# Fitting an antibody Fv to a bacterial toxin

The target is a bacterial toxin, or possibly one domain of it: MLKYRLTEEAKEDLRRIYEYGYKEFGENLADEYFHSFFEAFIKIAESPLIYQSVDNIRLGYKRCPHRSDVIYYRINQDTIEIMAIIGGQDTDVWL

The starting Fv, with each chain numbered sequentially: VH: EVQLVESGGGLVQPGGSLRLSCAASGFSLTDYPIHWVRQAPGQGLEWVAYIDADDGSTSYADSVKGRFTISADTSKNTAYLQMNSLRAEDTAVYYCARNLFDPLLQNVAIFMDYWGQGTLVTVSS VL: DIQMTQSPSSLSASVGDRVTITCRASQSIGIFLAWYQQKPGKAPKLLIYSAYSLQSGVPSRFSGSRSGTDFTLTISSLQPEDFATYYCQQSDWVTNTATFGQGTKVEIK

Co-folded model of the target and the binder:
Amino acid sequence: MLKYRLTEEAKEDLRRIYEYGYKEFGENLADEYFHSFFEAFIKIAESPLIYQSVDNIRLGYKRCPHRSDVIYYRINQDTIEIMAIIGGQDTDVWL
Amino acid sequence: EVQLVESGGGLVQPGGSLRLSCAASGFSLTDYPIHWVRQAPGQGLEWVAYIDADDGSTSYADSVKGRFTISADTSKNTAYLQMNSLRAEDTAVYYCARNLFDPLLQNVAIFMDYWGQGTLVTVSS
Amino acid sequence: DIQMTQSPSSLSASVGDRVTITCRASQSIGIFLAWYQQKPGKAPKLLIYSAYSLQSGVPSRFSGSRSGTDFTLTISSLQPEDFATYYCQQSDWVTNTATFGQGTKVEIK
């Protein structure tokens, strides 16, 4: 199984998503959604090539939908780099 | 067998410098981040510094920022803590510890599963 | 700034007692909390990580639980070898930093 690593930007995105979820939906749902991202990172690491390439937006990036968010990543040798996590409401700011 | 062995502690005057070493065996520093944690006599634990030798990232407690530098030499499988401008409040046993690896979170969470025996640093006139 | 408040600072209990130690975070930290045991003259030993997960080799009488920002370490039936000081530790995975609580000393009557 490939390793995964989060960039500083991706860590900040995930923290923002958790804080929003905690405030709006409470602890249990925020915790469950947060945990589900790490399950998604493992799934990406298991099959990194099956997801959509988005070279026309960012060279070398791929995208994986995850519930109401999208995980953007790239493959660096044997490591999956999680570059950003962007929601539907946030795409205008970060894309 | 996973082991961490600290060395380099001793007596030093205020304003002085000292370098601690953390020799690791049974695992590679490129796979596991390393922490320094200290404990003043009769006191609790205080996290000090972190290094991930794989990507070069480091972090420090506010109490030591600008005075301490953590580094690693992967060819010797050894981490270091360079301590400058030492103060009496830096007197403590200094432990090095390995960041826990979790199958799901991998190295993302900051927890410490293996610890060395500690080395004593005394800052006194 | 996340502050960790650990209570009590010390306690005395008899062998067989159920013991609880509490650590409160000043704001939400999710499940990113660990519990350590330290015996005199020894390095700390990890007991519980990610609020609930028992480290390998740790007896099942130790467990972790959480309610909001309150985290609890429970020893279901205190044994003589459980005389030690216990620390909680918050993990800040975004900044790669950590904060320990002040500790709880458990003494056997």
């Amino acid at each position: 199984m490939l390793k995964y690593r989060l960039t500083e930007e991706a860590k900040e995105d995930l923290r923002r998503i958790y804080e929003y979820g905690y405030k709006e939906f409470g602890e249990n749902l925020a915790d469950e959604y947060f945990h589900s991202f790490f399950e998604a990172f493992i799934k990406i690491a298991e099959s990194p090539l099956i997801y959509q390439s988005v070279d026309n937006i960012r060279l070398g990036y791929k995208r994986c939908p995850h519930r109401s968010d999208v995980i953007y990543y790239r493959i660096n040798q044997d490591t999956i780099e999680i570059m950003a996590i962007i929601g539907g409401q946030d795409t205008d700011v970060w894309l | 067998e996973v082991q961490l062995v600290e060395s380099g502690g001793g007596l030093v005057q205020p304003g002085g410098s000292l370098r601690l070493s953390c020799a690791a065996s049974g695992f590679s520093l490129t796979d596991y981040p390393i922490h320094w944690v200290r404990q003043a006599p009769g006191q609790g634990l205080e996290w000090v510094a972190y290094i991930d030798a794989d990507d070069g990232s480091t972090s420090y407690a506010d109490s030591v920022k600008g005075r301490f530098t953590i580094s690693a030499d992967t060819s010797k499988n050894t981490a270091y803590l360079q301590m400058n401008s030492l103060r009496a409040e830096d007197t403590a046993v200094y432990y090095c510890a390995r960041n826990l690896f979790d199958p799901l979170l991998q190295n993302v969470a900051i927890f410490m599963d293996y610890w060395g025996q500690g080395t004593l640093v005394t800052v006194s006139s | 700034d996340i502050q960790m408040t650990q209570s009590p600072s010390s306690l005395s209990a008899s062998v067989g007692d159920r013991v609880t130690i509490t650590c409160r975070a000043s704001q939400s930290i999710g499940i990113f909390l660990a519990w350590y045991q330290q015996k005199p003259g020894k390095a700390p030993k990890l007991l519980i990580y990610s609020a609930y997960s028992l480290q390998s080799g740790v007896p099942s009488r130790f467990s972790g639980s959480r309610s909001g920002t309150d985290f609890t370490l429970t020893i279901s039936s205190l044994q003589p070898e459980d005389f030690a000081t216990y620390y909680c530790q918050q993990s800040d995975w975004v900044t790669n930093t950590a904060t320990f609580g002040q500790g709880t000393k458990v003494e056997i009557k």

All structures and outcomes here come from computation, and none has been measured.

## Round 1: VH p.Leu105Met + VL p.Trp93Thr + VL p.Val94Gln

VH Leu105 rests on toxin Phe38. VL Trp93 lies against toxin Lys11, Leu14 and Phe34 and hydrogen-bonds to Lys11 through its backbone, while VL Val94 touches toxin Lys11 and Arg15.

The combination ranks worse, so the starting Fv remains the working design. Met105 and Gln94 preserve the old contacts, and hydrogen bonds appear from Gln94 to the toxin Glu12 backbone and from the VH Thr30 backbone to toxin Lys3. Thr93 keeps only the backbone bond. The lost packing may matter, but no substitution can be blamed individually.

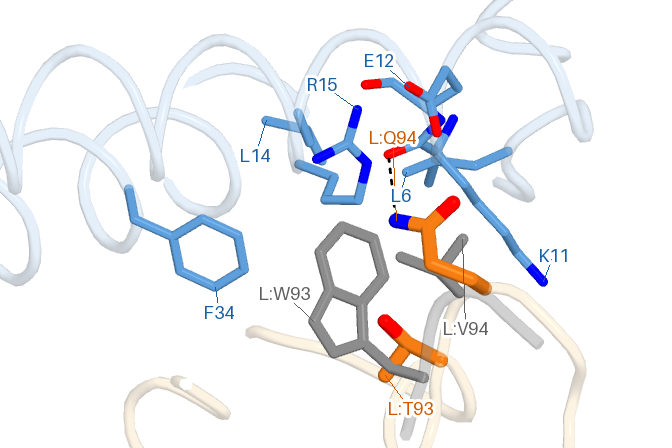
VL p.Trp93Thr + p.Val94Gln near toxin Lys11, Leu14, Arg15 and Phe34, with old side chains gray, new ones orange and toxin residues blue. Only one of the repeated predictions is pictured each time, with dashes for its possible hydrogen bonds; the description keeps to bonds found in a majority of the models.

## Round 2: VL p.Val94Pro

Proline replaces the valine beside toxin Lys11 and Arg15. This is computed to be unfavorable and is dropped. Pro94 touches only Arg15, and its ring may also constrain CDR-L3 awkwardly.

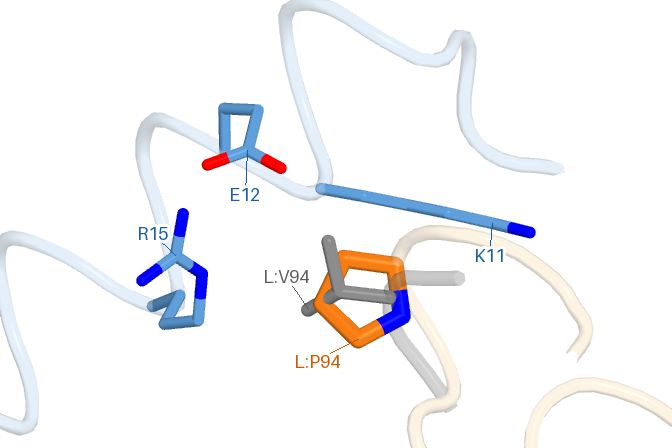
VL p.Val94Pro with toxin Lys11, Glu12 and Arg15.

## Round 3: VL p.Asn96Trp

VL Asn96, in CDR-L3, hydrogen-bonds to toxin Lys11. Tryptophan here is expected to reduce affinity, and asparagine stays. Packing against Lys11 replaces the bond, while VL Trp93 gains contact with toxin Arg15. A compact polar partner probably suits the charged lysine better than a bulky ring.

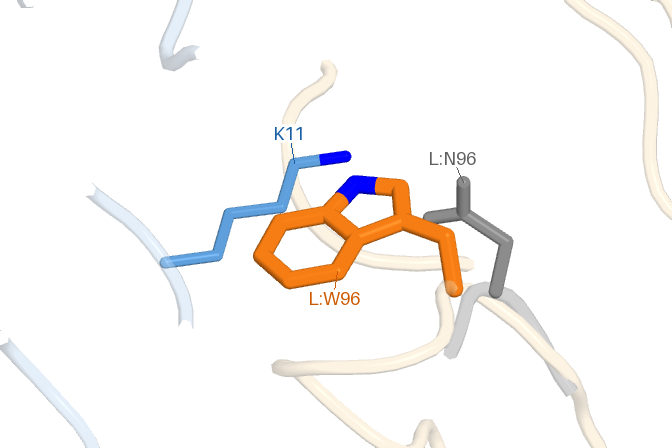
VL p.Asn96Trp beside toxin Lys11.

## Round 4: VL p.Asn96Phe

The same asparagine, bonded to toxin Lys11, becomes phenylalanine. By the model, this variant is less likely to bind, and it is set aside. Phe96 leans on the lysine without bonding to it, again suggesting that aromatic bulk is a poor exchange for the amide.

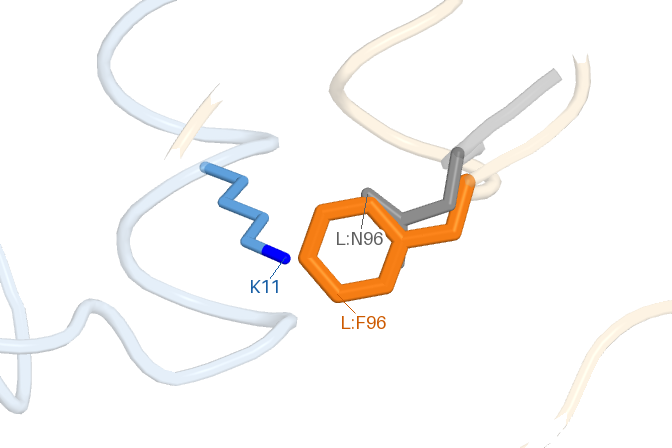
VL p.Asn96Phe beside toxin Lys11.

## Round 5: VH p.Leu105Tyr

In CDR-H3, VH Leu105 makes a nonpolar contact with toxin Phe38. Tyrosine ranks better and enters the working design. It retains that contact and adds a hydrogen bond to toxin His35, about one helical turn away. A ring with a polar tip seems well matched to these neighboring residues.

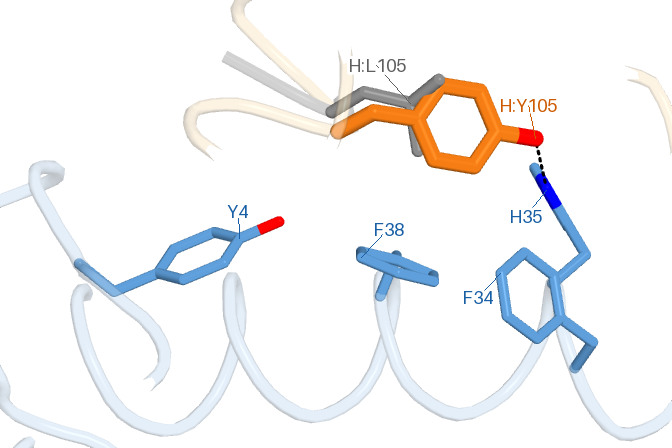
VH p.Leu105Tyr with toxin Tyr4, Phe34, His35 and Phe38.

## Round 6: VH p.Gln106Leu + p.Asn107Ser + p.Val108Arg

VH Gln106 touches toxin Tyr4 and hydrogen-bonds to the toxin backbone at Leu2 and Tyr4. VH Asn107 contacts toxin Arg5 and bonds to the Leu6 backbone and, through its own backbone, to Lys11. VH Val108 meets toxin Phe38.

The set is predicted to be very harmful and is rejected. No reliable bound arrangement emerges, so new contacts cannot be described. Plausibly, the loop suffers from losing the amides that hold the toxin's N-terminal strand, or from placing a charge beside a nonpolar surface.

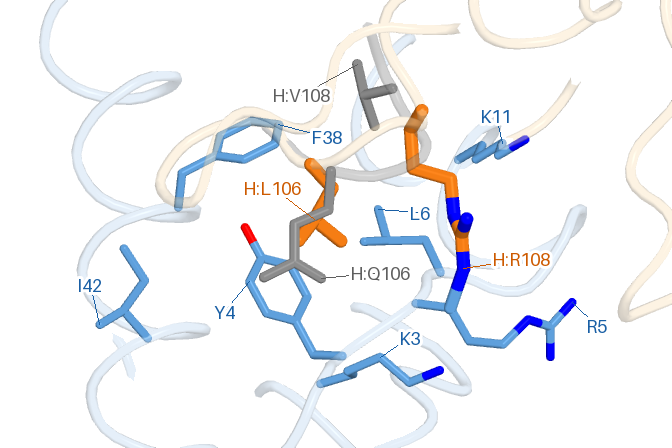
VH p.Gln106Leu + p.Val108Arg with toxin Tyr4, Arg5, Leu6 and Phe38.

## Round 7: VL p.Gly30Tyr

VL Gly30, in CDR-L1, only grazes toxin Tyr18. The substitution is expected to enhance affinity and is carried forward. Tyr30 spreads across toxin Tyr18, Asp31 and Phe34, although VH Leu104 loses a contact with toxin His35. The gain probably comes from covering helical surface that glycine leaves bare.

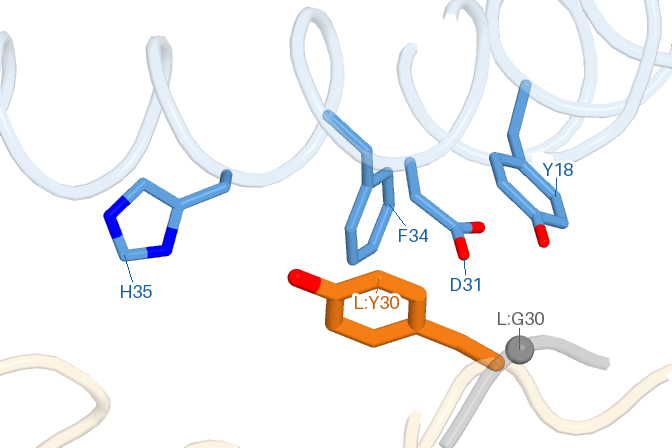
VL p.Gly30Tyr with toxin Tyr18, Asp31, Phe34 and His35.

## Round 8: VH p.Leu104Ile

VH Leu104 sits against toxin Phe38 and Glu39, with its backbone bonded to toxin Tyr4. The isomer is predicted to be harmless but offers no gain, so leucine stays. Ile104 keeps the bond and the Phe38 contact but leaves Glu39, and a salt bridge between VH Asp52 and toxin Arg5 disappears. The preserved interactions may matter more than the lost ones.

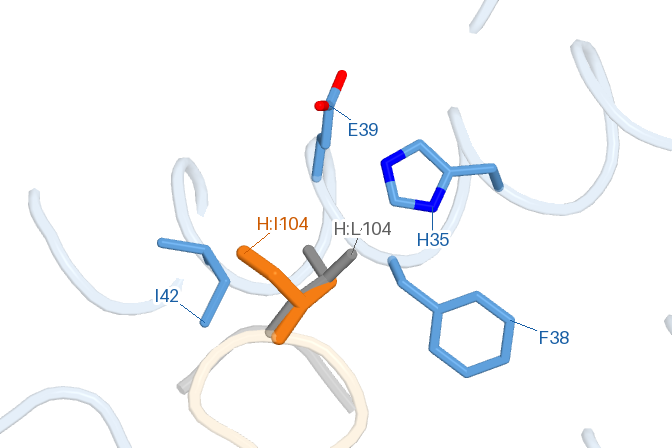
VH p.Leu104Ile with toxin His35, Phe38, Glu39 and Ile42.

## Round 9: VL p.Phe32Trp + p.Val94Ile + p.Asn96Asp

In the working design, VL Phe32 touches toxin Phe34, VL Val94 touches toxin Arg15, and VL Asn96 bonds to toxin Lys11.

The variant ranks about the same and is not adopted. Trp32 still meets Phe34, Ile94 reaches both Lys11 and Arg15, and Asp96 forms a salt bridge with Lys11. VL Trp93 loses touch with Arg15. These related side chains may simply do similar jobs, or their effects may cancel.

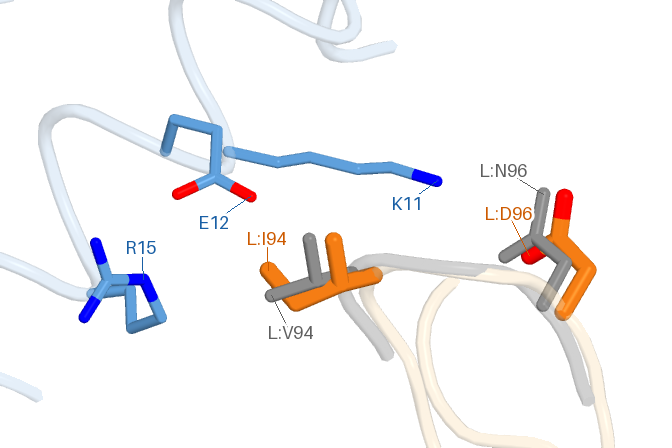
VL p.Val94Ile + p.Asn96Asp with toxin Lys11, Glu12 and Arg15.

## Round 10: VH p.Leu104Ile + VL p.Ile31Glu + VL p.Trp93Leu

VH Leu104 engages toxin Tyr4, Phe38 and Glu39, whereas VL Ile31 has no consistent partner. VL Trp93 covers toxin Lys11, Leu14, Arg15 and Phe34.

Together the substitutions are computed to be favorable, and all join the working design. Ile104 keeps the leucine's contacts, Glu31 brushes toxin His35, and Leu93 retains only the packing and backbone bond at Lys11. VH Gln106 gains toxin Ile42, while VL Tyr30 loses toxin Asp31 and VL Val94 loses toxin Arg15. These contacts do not readily explain the improvement, but the broad tryptophan surface appears dispensable in this setting.

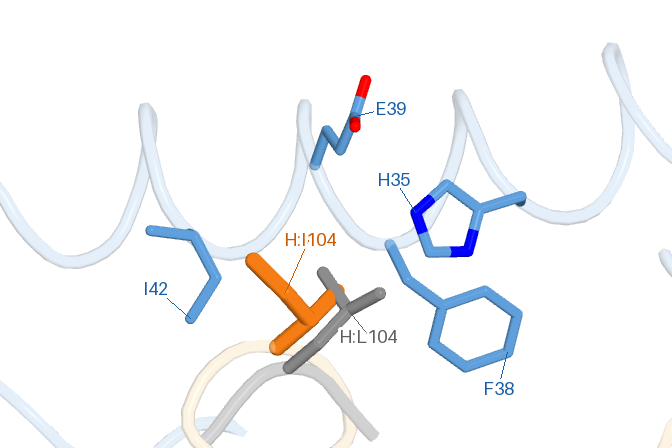
VH p.Leu104Ile near toxin His35, Phe38, Glu39 and Ile42.

## Round 11: VL p.Leu93Phe

VL Leu93 contacts only toxin Lys11. Phenylalanine is computed to be neutral, and leucine is retained. Phe93 keeps the backbone bond and extends to toxin Leu6, Leu14 and Phe34, so additional packing here apparently counts for little.

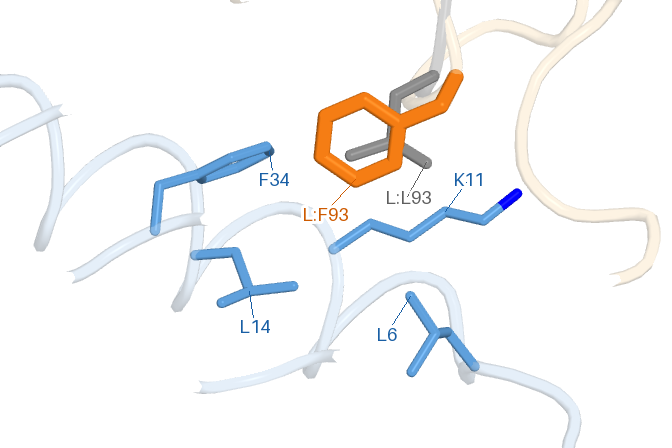
VL p.Leu93Phe with toxin Leu6, Lys11, Leu14 and Phe34.

## Round 12: VH p.Tyr105Pro

VH Tyr105 lies on toxin Phe38, bonds to toxin His35 and now also bonds through its backbone to toxin Tyr4.

Proline ranks far worse and is discarded. It merely touches Tyr4, and neighboring VH Ile104 and Gln106 lose their bonds to that residue too. New contacts from VH Asn107 to toxin Arg5, Leu6 and Lys11 do not compensate. Proline lacks a backbone NH and restricts the chain, so it probably disturbs the loop's alignment with the strand as well as removing the tyrosine's interactions.

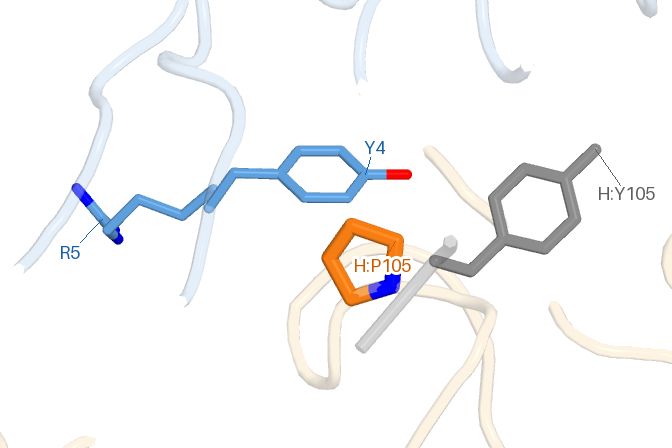
VH p.Tyr105Pro with toxin Tyr4 and Arg5, the old binder superimposed on the new pose.

## Round 13: VH p.Ile104Pro + VL p.Tyr30Ile + VL p.Asn96Tyr

VH Ile104 engages toxin Tyr4, Phe38 and Glu39, and VL Tyr30 covers toxin Tyr18 and Phe34. VL Asn96 now only skims toxin Lys11.

By the model, this variant is much less likely to bind, and the working design stands. Pro104 keeps its backbone bond and Phe38 but loses Glu39. Ile30 retains both partners, Tyr96 touches and bonds to Lys11, and VL Glu31 gains a bond to toxin His35. However, VH Gln106 loses toxin Lys3 and Ile42, and VH Val108 loses toxin Tyr4. A distorted CDR-H3 and aromatic bulk at VL 96 are both plausible causes, and this round cannot separate them.

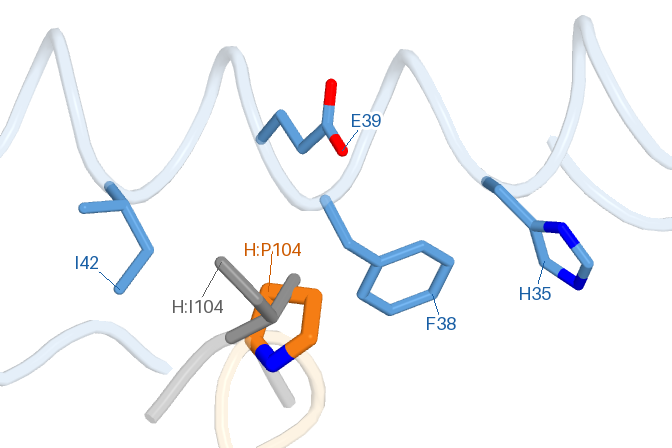
VH p.Ile104Pro with toxin His35, Phe38, Glu39 and Ile42.

## Round 14: VH p.Asp31Tyr

VH Asp31, in CDR-H1, makes marginal contact with toxin Lys3. Tyrosine is expected to leave affinity about unchanged and is not kept. Its ring settles against Lys3, while VH Tyr105 loses its backbone bond to toxin Tyr4, which may offset any benefit.

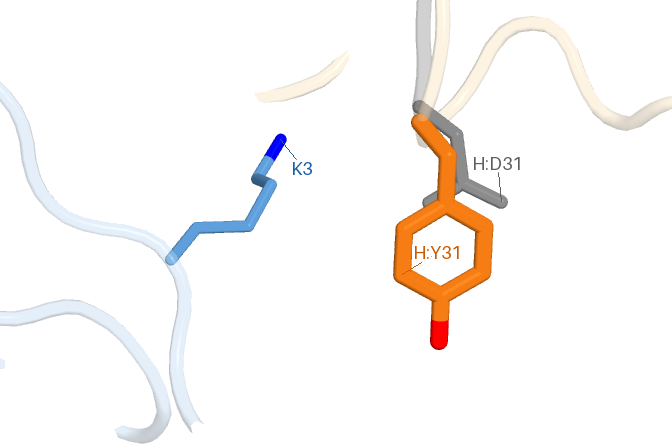
VH p.Asp31Tyr beside toxin Lys3.

## Round 15: VL p.Phe32Asp

VL Phe32 meets the toxin at Phe34. Aspartate is computed to be strongly unfavorable and is rejected. The variant cannot be placed on the toxin with confidence. A likely reason is that a short, charged side chain gives up aromatic packing and is costly to bury against a nonpolar ring.

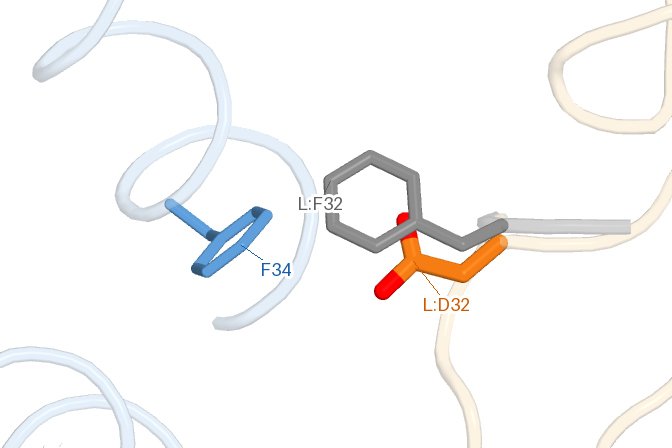
VL p.Phe32Asp beside toxin Phe34, the variant superimposed on the earlier design's pose.

## The resulting design

The best design is that of round 10: VH: EVQLVESGGGLVQPGGSLRLSCAASGFSLTDYPIHWVRQAPGQGLEWVAYIDADDGSTSYADSVKGRFTISADTSKNTAYLQMNSLRAEDTAVYYCARNLFDPIYQNVAIFMDYWGQGTLVTVSS VL: DIQMTQSPSSLSASVGDRVTITCRASQSIYEFLAWYQQKPGKAPKLLIYSAYSLQSGVPSRFSGSRSGTDFTLTISSLQPEDFATYYCQQSDLVTNTATFGQGTKVEIK

It carries VH p.Leu104Ile + p.Leu105Tyr and VL p.Gly30Tyr + p.Ile31Glu + p.Trp93Leu. It ranks far better than the starting Fv, and its interface is predicted with confidence.

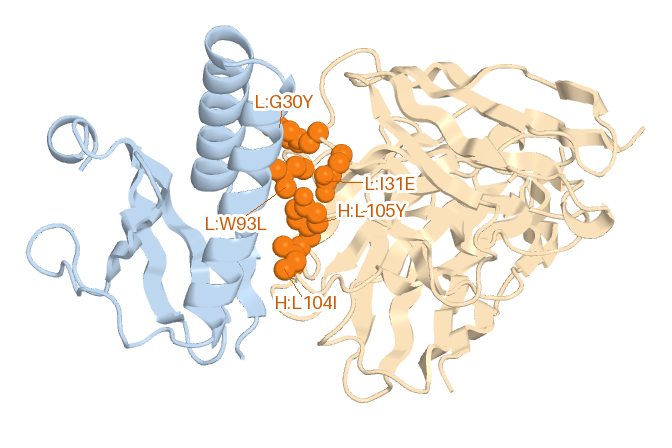
The final complex, with the toxin pale blue, the binder pale orange and side chains that differ from the start as orange spheres.

## What the toxin wants from a binder

The predictions favor a CDR-H3 that hydrogen-bonds along the toxin's N-terminal strand while covering toxin Phe38. That means leucine or isoleucine at VH 104 and tyrosine at VH 105. They also favor keeping VH Gln106, Asn107 and Val108, though these are tested only as a group.

Around toxin Tyr18 and Phe34, the preferred partners are tyrosine at VL 30 and an aromatic ring at VL 32. Near toxin Lys11, leucine and phenylalanine serve about equally at VL 93, and a small polar residue suits VL 96. Modelled salt bridges join VH Asp54 to toxin Lys3 and Arg5, VH Asp55 to toxin Arg5, and VL Arg66 to toxin Glu27 and Asp31, although no round varies these binder residues.

The predictions disfavor proline at VH 105 or VL 94, and possibly at VH 104, along with aromatic bulk at VL 96 and aspartate at VL 32.